User: What surface of the bacterial chaperone NapD does this antibody Fv cover? Here are the sequences.

Target: MDISGLIIDTQEGAMDRVAAAVAALDGVEILRTVEPSRLLALVEADGIDPSMQLTEQIWAIPGVAAINLTCHYHDVEGDDDRRAGGAASLVDRIAPGRR

Starting Fv: VH: QVQLVQSGAEVKKPGSSVKVSCKASGGSIIYEVIGWVRQAPGQGLEWVGSVIPFFDIANYARKFQGRVTITADKSSNIAYMELTSLRFEDTAVYYCARVQVTTDSSGRYRKSAAMDVWGQGTTVTVSS VL: QSALTQPPSASGSPGQSVTISCTGTYNDVRLLKYVSWYQQHAGKVPKLMIFEVSKRPSGVPDRFSGSKSGNTASLTVSGLQAEDEADYYCSSLGKTASDLVFGGGTKLTVL

Predicted complex (target, then binder):
Amino acid sequence: MDISGLIIDTQEGAMDRVAAAVAALDGVEILRTVEPSRLLALVEADGIDPSMQLTEQIWAIPGVAAINLTCHYHDVEGDDDRRAGGAASLVDRIAPGRR
Amino acid sequence: QVQLVQSGAEVKKPGSSVKVSCKASGGSIIYEVIGWVRQAPGQGLEWVGSVIPFFDIANYARKFQGRVTITADKSSNIAYMELTSLRFEDTAVYYCARVQVTTDSSGRYRKSAAMDVWGQGTTVTVSS
Amino acid sequence: QSALTQPPSASGSPGQSVTISCTGTYNDVRLLKYVSWYQQHAGKVPKLMIFEVSKRPSGVPDRFSGSKSGNTASLTVSGLQAEDEADYYCSSLGKTASDLVFGGGTKLTVL
């Protein structure tokens, strides 16, 4: 299982629509918005190929201007404590002080 | 505010197919998640599947895999559910509903798995 | 057969409180994470009463409340009224984030 942190920059006025569209995808959550047009997203996928597919789908949304990967965490074992710790660390890195 | 209006009741023979429509008004469904739920007479609610029109992504409950197709026409704002090889047990009311994407004051967005807007239901009767 | 188990019936007198349970039949971090409750009067469309365990949509009275403890979610209807007589369904995510599951339903009778 792969967990990725993305920064998604949007065109002016598109942030909320893009955020809602991204969150409709399975395995994707918007952790917070950063005005005026930046989204912090958490992507959970089963493997690298599904994670790349989700990123390509996000690019297709009208109003997406840029996508930057900030963190990538790969967990090949089903240890929930390690996975939860990794996801919590990623969240702290991209959205400090917020959970 | 989005409203969902479904096509009328259908009477079908075993082995045939039915296609139920779900037209949205008061808002676009292009980026929404549209789910389908059925209810056989005297029975509970049962998930059928969903579609996200913009992405053309459909998911089906395992019970219906291979017999159901869920689609949408983005330009007409209509979602469809087609069920093939109808059986007597497929007699039910079929609902479409919008699956909620929630947000909070901190700017978090997520799919809540709750259905906040429902169509009126379409009765499909399979009878010989 | 459902991943969520509800009692088939519940009852109470006007003015009392009734709690309807919804218990997961297996352990999964998604099961009961985002529990929803629906009210359905006979012959009518289901209505969302509670989402995300304890949140009420606009227009739902605050005498409807939701909670979760362990592997069991609960809907509490306080100040029971005659119009609360209906079937109640819990719902949650299934084994994948694209799957939903429903409990078998609870028929609430107001005595």

Model: It covers an alanine-rich helix, an adjoining hydrophobic patch, and a loop and strand bearing acidic residues. Every structure and change in binding here is predicted rather than measured. Numbering is sequential along each chain.

User: Is heavy-chain Y31H/F54L predicted to weaken the interaction?

Model: Yes, greatly. In the starting design, our incumbent, heavy-chain Tyr31 rests against target Arg17, Ala21 and Pro62, and heavy-chain Phe54 against target Ala60, Ile61 and Pro62. Smaller side chains may cover this patch less well, but the variant has no reliable pose.

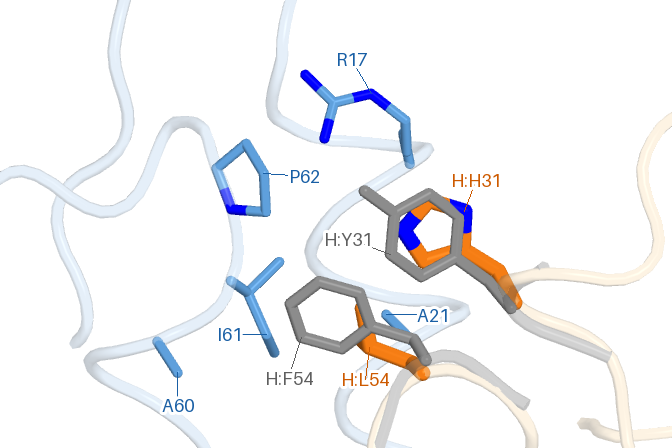
Heavy-chain Y31H/F54L overlaid on the incumbent's pose, with old side chains gray, new ones orange, and target Arg17, Ala21, Ile61 and Pro62 blue. Here and below, any dashes link polar atoms that lie close in one sampled model; some don't hold up in repeat predictions, and the text doesn't count them.

User: True or false: heavy-chain V101P/R108K/R110H with light-chain A97P would boost predicted affinity.

Model: False; it falls sharply. Both original arginines form salt bridges with target Glu29, while the valine meets target Ala24 and the alanine target Asp26. Prolines might distort the loops, though the new contacts are uncertain.

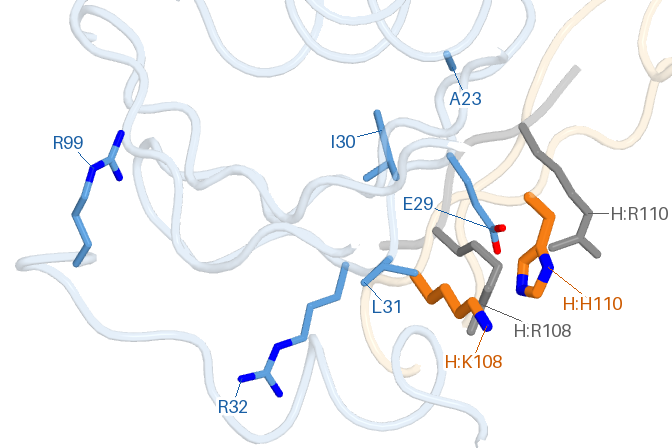
Heavy-chain R108K/R110H near target Glu29, Ile30 and Leu31.

User: For modelled binding, is heavy-chain I57M/R110S an upgrade or a downgrade?

Model: A large downgrade. Heavy-chain Ile57 only grazes target Leu25 and Gln57, whereas heavy-chain Arg110 pairs with target Glu29. Losing that charge may matter, but no dependable pose confirms it.

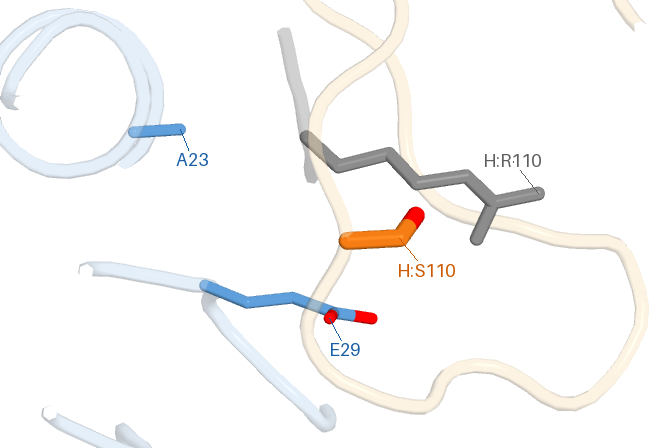
Heavy-chain R110S overlaid on the incumbent's pose, beside target Ala23 and Glu29.

User: Does heavy-chain Y31F/F55L/S106G/Y109L weaken the computed interaction?

Model: Yes, severely, and its placement is uncertain. Heavy-chain Tyr109 originally hydrogen-bonds to target Asp16 and lies against target Ala19, Ala20 and Ile30. Leucine lacks its ring and hydroxyl, though any of the four mutations could contribute.

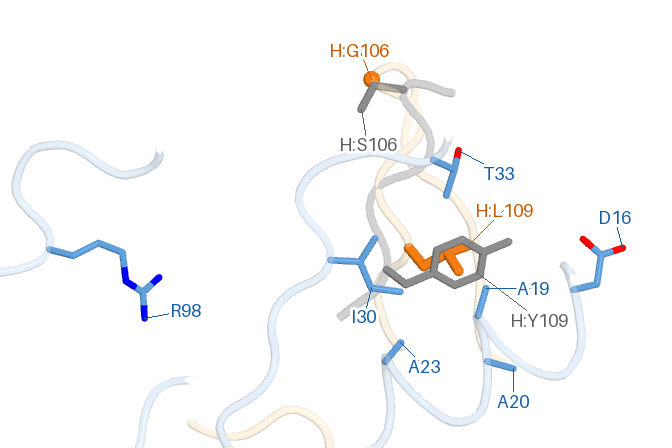
Heavy-chain S106G/Y109L near target Asp16, Ile30 and Thr33.

User: True or false: heavy-chain F55I/S106G/R108L/K111R would raise expected affinity.

Model: False; it drops steeply. Heavy-chain Lys111 normally reaches target Asp26 and the backbone of target Ala24, while heavy-chain Phe55 covers target Leu25, Gln57 and Ile61. The replacements may fit poorly, but there is no trustworthy pose to inspect.

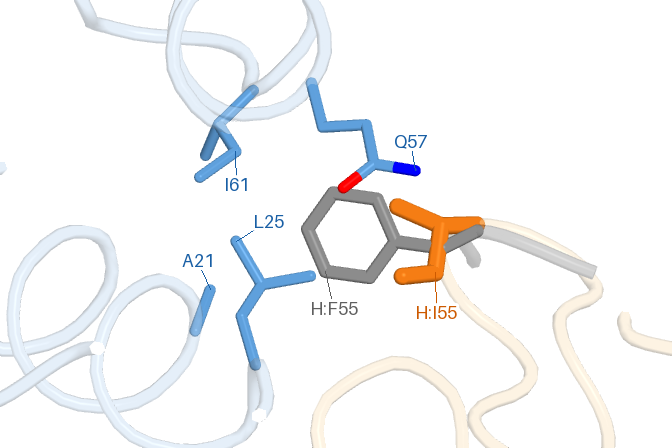
Heavy-chain F55I overlaid on the incumbent's pose, near target Leu25, Gln57 and Ile61.

User: Is heavy-chain Y31F/Y109L a predicted upgrade or downgrade?

Model: A large downgrade, with no settled pose. Both tyrosine hydroxyls disappear, including the likely partner of target Asp16. This pair is damaging without the other mutations of the fourth step, though neither member is isolated.

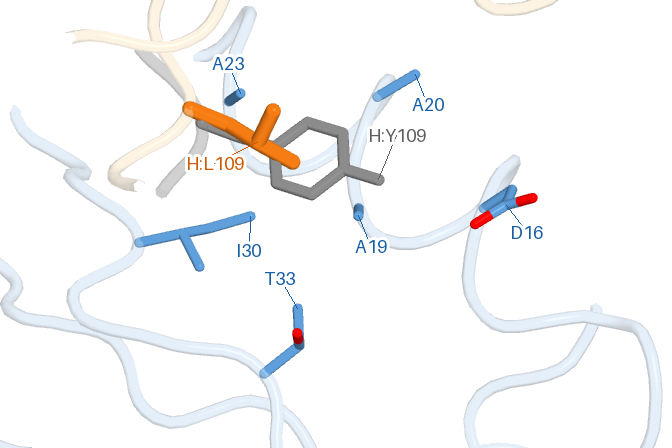
Heavy-chain Y109L beside target Asp16, Ala19, Ala20 and Ile30.

User: Does heavy-chain I57V/G107S weaken modelled binding?

Model: Yes, greatly. Heavy-chain Gly107 skims the target strand from Ile30 to Thr33. Serine might crowd it or restrict the loop, but the variant cannot be placed reliably.

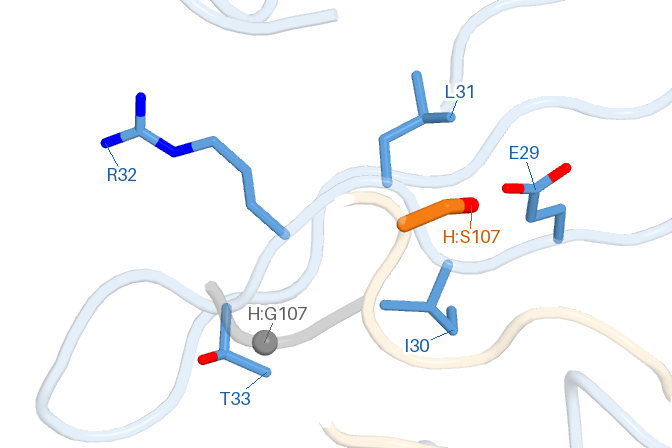
Heavy-chain G107S overlaid on the incumbent's pose, along target Glu29 to Thr33.

User: True or false: heavy-chain I57H/G107S would boost computed affinity.

Model: False; it falls sharply, again without a clear pose. The shared serine is a suspect, but both steps also replace heavy-chain Ile57 beside target Leu25 and Gln57.

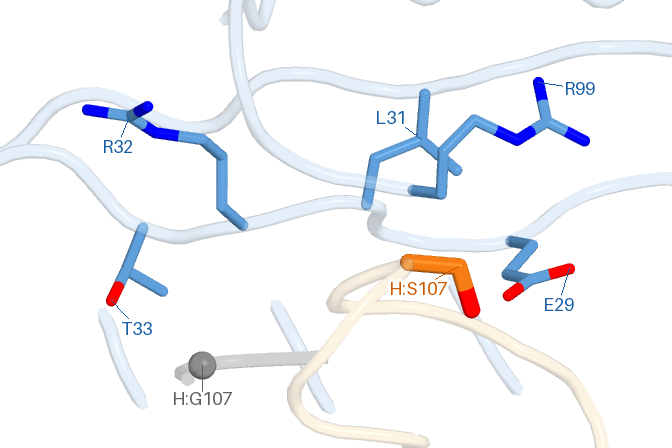
Heavy-chain G107S overlaid on the incumbent's pose, near target Leu31, Arg32 and Thr33.

User: Is heavy-chain S106G/R108K with light-chain A97F/S98G an upgrade or a downgrade?

Model: A predicted downgrade. The pose shifts, and heavy-chain Lys108 keeps none of arginine's hold on target Glu29 and Leu31. Light-chain Phe97 merely brushes target Ala24 and Asp26, and neither glycine makes a lasting contact. Heavy-chain Tyr109 loses its backbone hydrogen bond to target Ile30, suggesting disrupted strand pairing.

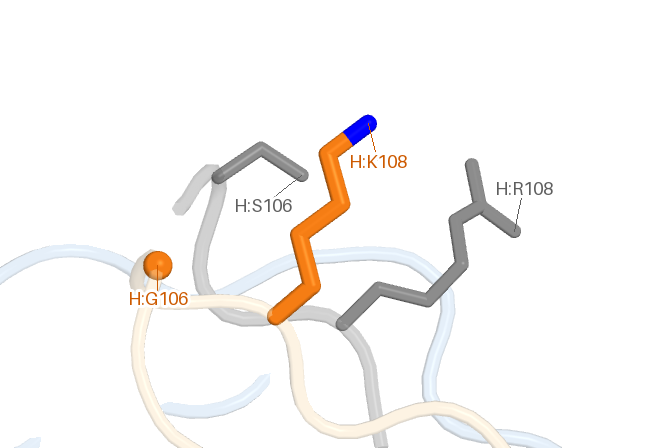
Heavy-chain S106G/R108K, with the old binder overlaid on the new pose.

User: Does heavy-chain R108G weaken the predicted interaction?

Model: No, it tightens greatly, and this becomes the incumbent. Glycine gives up the salt bridge to target Glu29 and only skims the strand. However, neighbouring heavy-chain Gly107 gains a backbone hydrogen bond with target Thr33, heavy-chain Val101 reaches target Ala23, and light-chain Arg30 pairs with target Glu44. A small, flexible residue probably lets CDR-H3 settle along the strand.

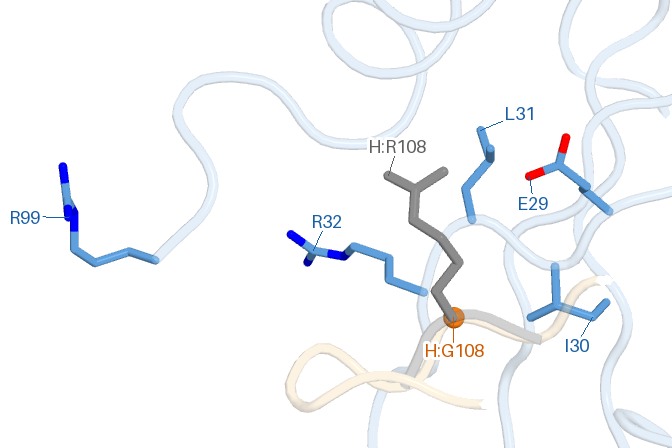
Heavy-chain R108G beside target Glu29 to Arg32.

User: True or false: heavy-chain F54L/T103K/S106G with light-chain S98G would raise modelled affinity.

Model: True, and all four join the incumbent. Heavy-chain Lys103 forms a salt bridge with target Asp16, where threonine has no stable contact. Light-chain Gly98 replaces serine's packing against target Asp26 with a backbone hydrogen bond. Heavy-chain Leu54 keeps only target Ile61, and heavy-chain Gly106 stays peripheral. The new polar bonds may outweigh the lost contacts, but credit cannot be divided.

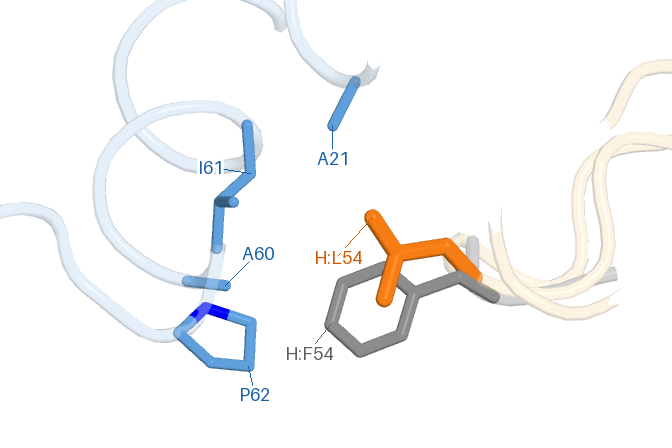
Heavy-chain F54L near target Ala60, Ile61 and Pro62.

User: For predicted binding, is light-chain A97H an upgrade or a downgrade?

Model: Neither; a sideways move, so the incumbent stays. Histidine retains alanine's contact with target Asp26, adds target Gly27 and Glu44, and hydrogen-bonds to the latter's backbone. These extra contacts do not explain the level result.

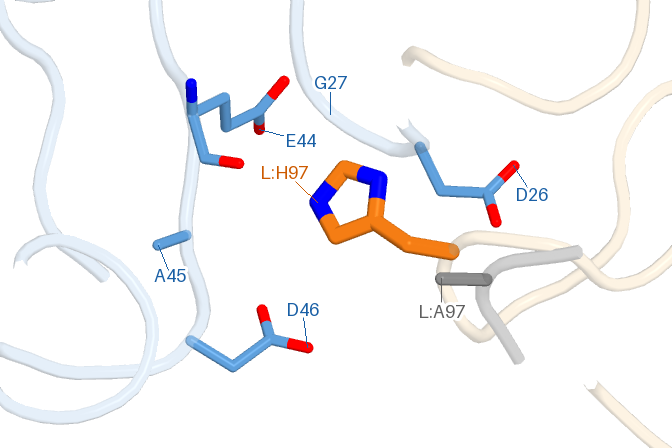
Light-chain A97H beside target Asp26, Gly27 and Glu44.

User: Does light-chain G98R weaken the computed interaction?

Model: Yes. Arginine leans on target Asp26 but loses glycine's backbone hydrogen bond to it. Backbone fit seems to matter more here than complementary charge.

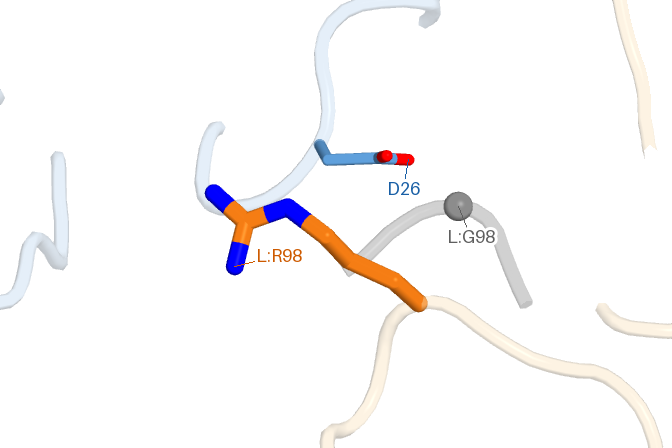
Light-chain G98R beside target Asp26.

User: True or false: heavy-chain F55L with light-chain A97H would boost expected affinity.

Model: True, it goes up, and both enter the incumbent. Leucine keeps target Leu25 and Ile61, trading target Ala21 and Gln57 for Ala60. Heavy-chain Ile52, Leu54 and Ile57 gain target Leu25, Pro62 and Gln57 respectively. Histidine meets target Gly27 and Glu44, while light-chain Gly98 loses its hydrogen bond. Since histidine alone is neutral, leucine probably helps CDR-H2 nestle in, perhaps in concert with it.

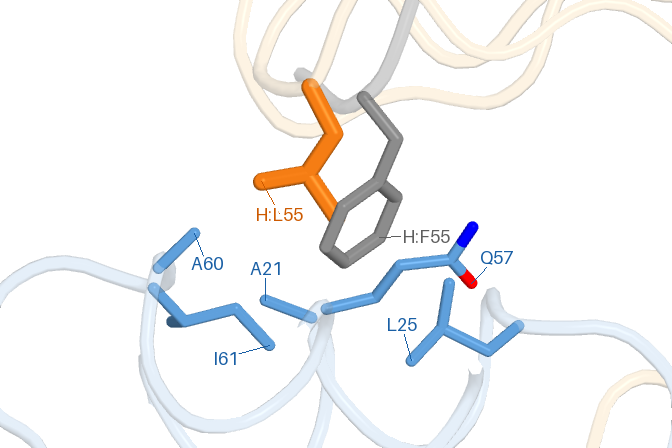
Heavy-chain F55L among target Leu25, Ala60 and Ile61.

User: Is heavy-chain L54F/G106S a modelled upgrade or downgrade?

Model: A downgrade. Phenylalanine keeps target Ile61 but loses Pro62, and heavy-chain Leu55 loses target Ala60 and Ile61. Serine, like glycine, only grazes the strand, so the bulkier ring is the likelier cause, though it is not isolated.

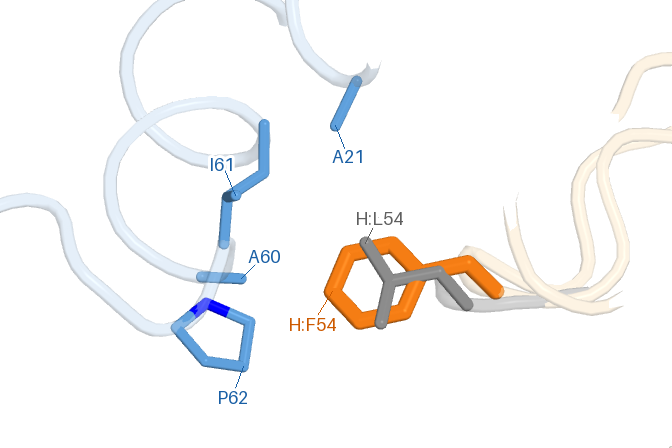
Heavy-chain L54F near target Ala60, Ile61 and Pro62.

User: Does heavy-chain G106R/Y109Q weaken predicted binding?

Model: Yes, greatly. Glutamine preserves the backbone bond to target Ile30 but loses tyrosine's contacts with target Asp16 and Ala20. Arginine bonds to the backbones of target Thr33 and Pro96, while heavy-chain Gly107 loses its own bond to that threonine and heavy-chain Val101 leaves target Ala20 and Ala24. Together they appear to loosen the loop from the helix.

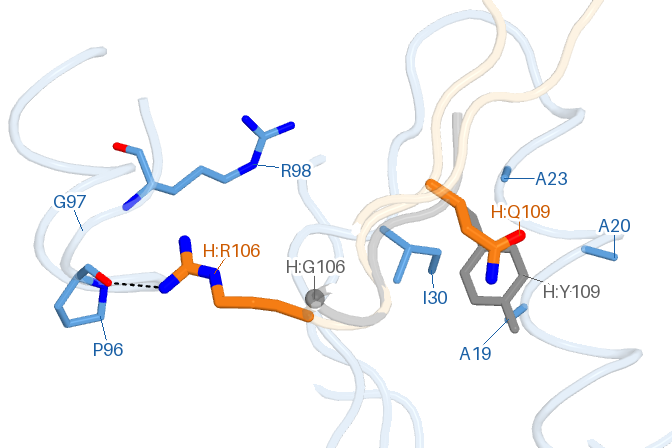
Heavy-chain G106R/Y109Q near target Ala19, Ala20, Ile30 and Pro96.

User: Which design is best overall?

Model: The incumbent with heavy-chain F54L/F55L/T103K/S106G/R108G and light-chain A97H/S98G. It is predicted to bind far better than the start, with a confidently modelled interface.

Its sequence: VH: QVQLVQSGAEVKKPGSSVKVSCKASGGSIIYEVIGWVRQAPGQGLEWVGSVIPLLDIANYARKFQGRVTITADKSSNIAYMELTSLRFEDTAVYYCARVQVTKDSGGGYRKSAAMDVWGQGTTVTVSS VL: QSALTQPPSASGSPGQSVTISCTGTYNDVRLLKYVSWYQQHAGKVPKLMIFEVSKRPSGVPDRFSGSKSGNTASLTVSGLQAEDEADYYCSSLGKTHGDLVFGGGTKLTVL

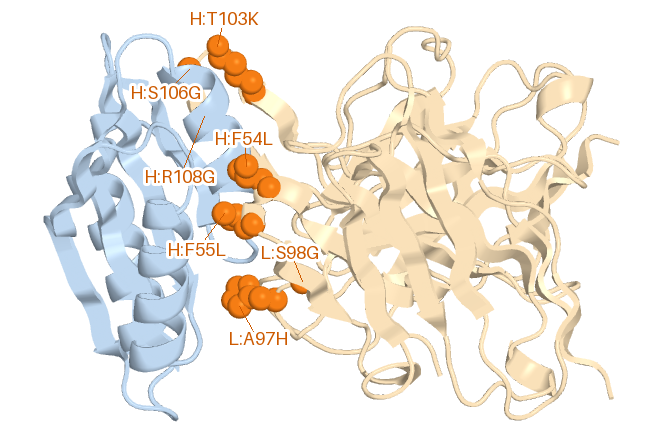
The final complex, with the target pale blue, the binder pale orange and mutated side chains as orange spheres.

User: What does this target want from a binder?

Model: The predictions favor a CDR-H3 lying along the target strand, with heavy-chain Gly107 and Tyr109 making backbone bonds to target Thr33 and Ile30. Glycine at heavy-chain 108 is the clearest single gain. Aliphatic side chains suit the hydrophobic surface: heavy-chain Val101 on the helix alanines, and heavy-chain Leu54 and Leu55 around target Ile61, at least once that glycine is present. Acidic target residues take polar partners: heavy-chain Lys103 and Tyr109 for Asp16, heavy-chain Lys111 for Asp26, and light-chain Lys33 and Tyr34 for Glu29.

The predictions disfavor arginine at light-chain 98. Replacing heavy-chain Tyr31, Ile57, Gly107, Tyr109 or Arg110 also looks risky, although that evidence comes only from combined mutations.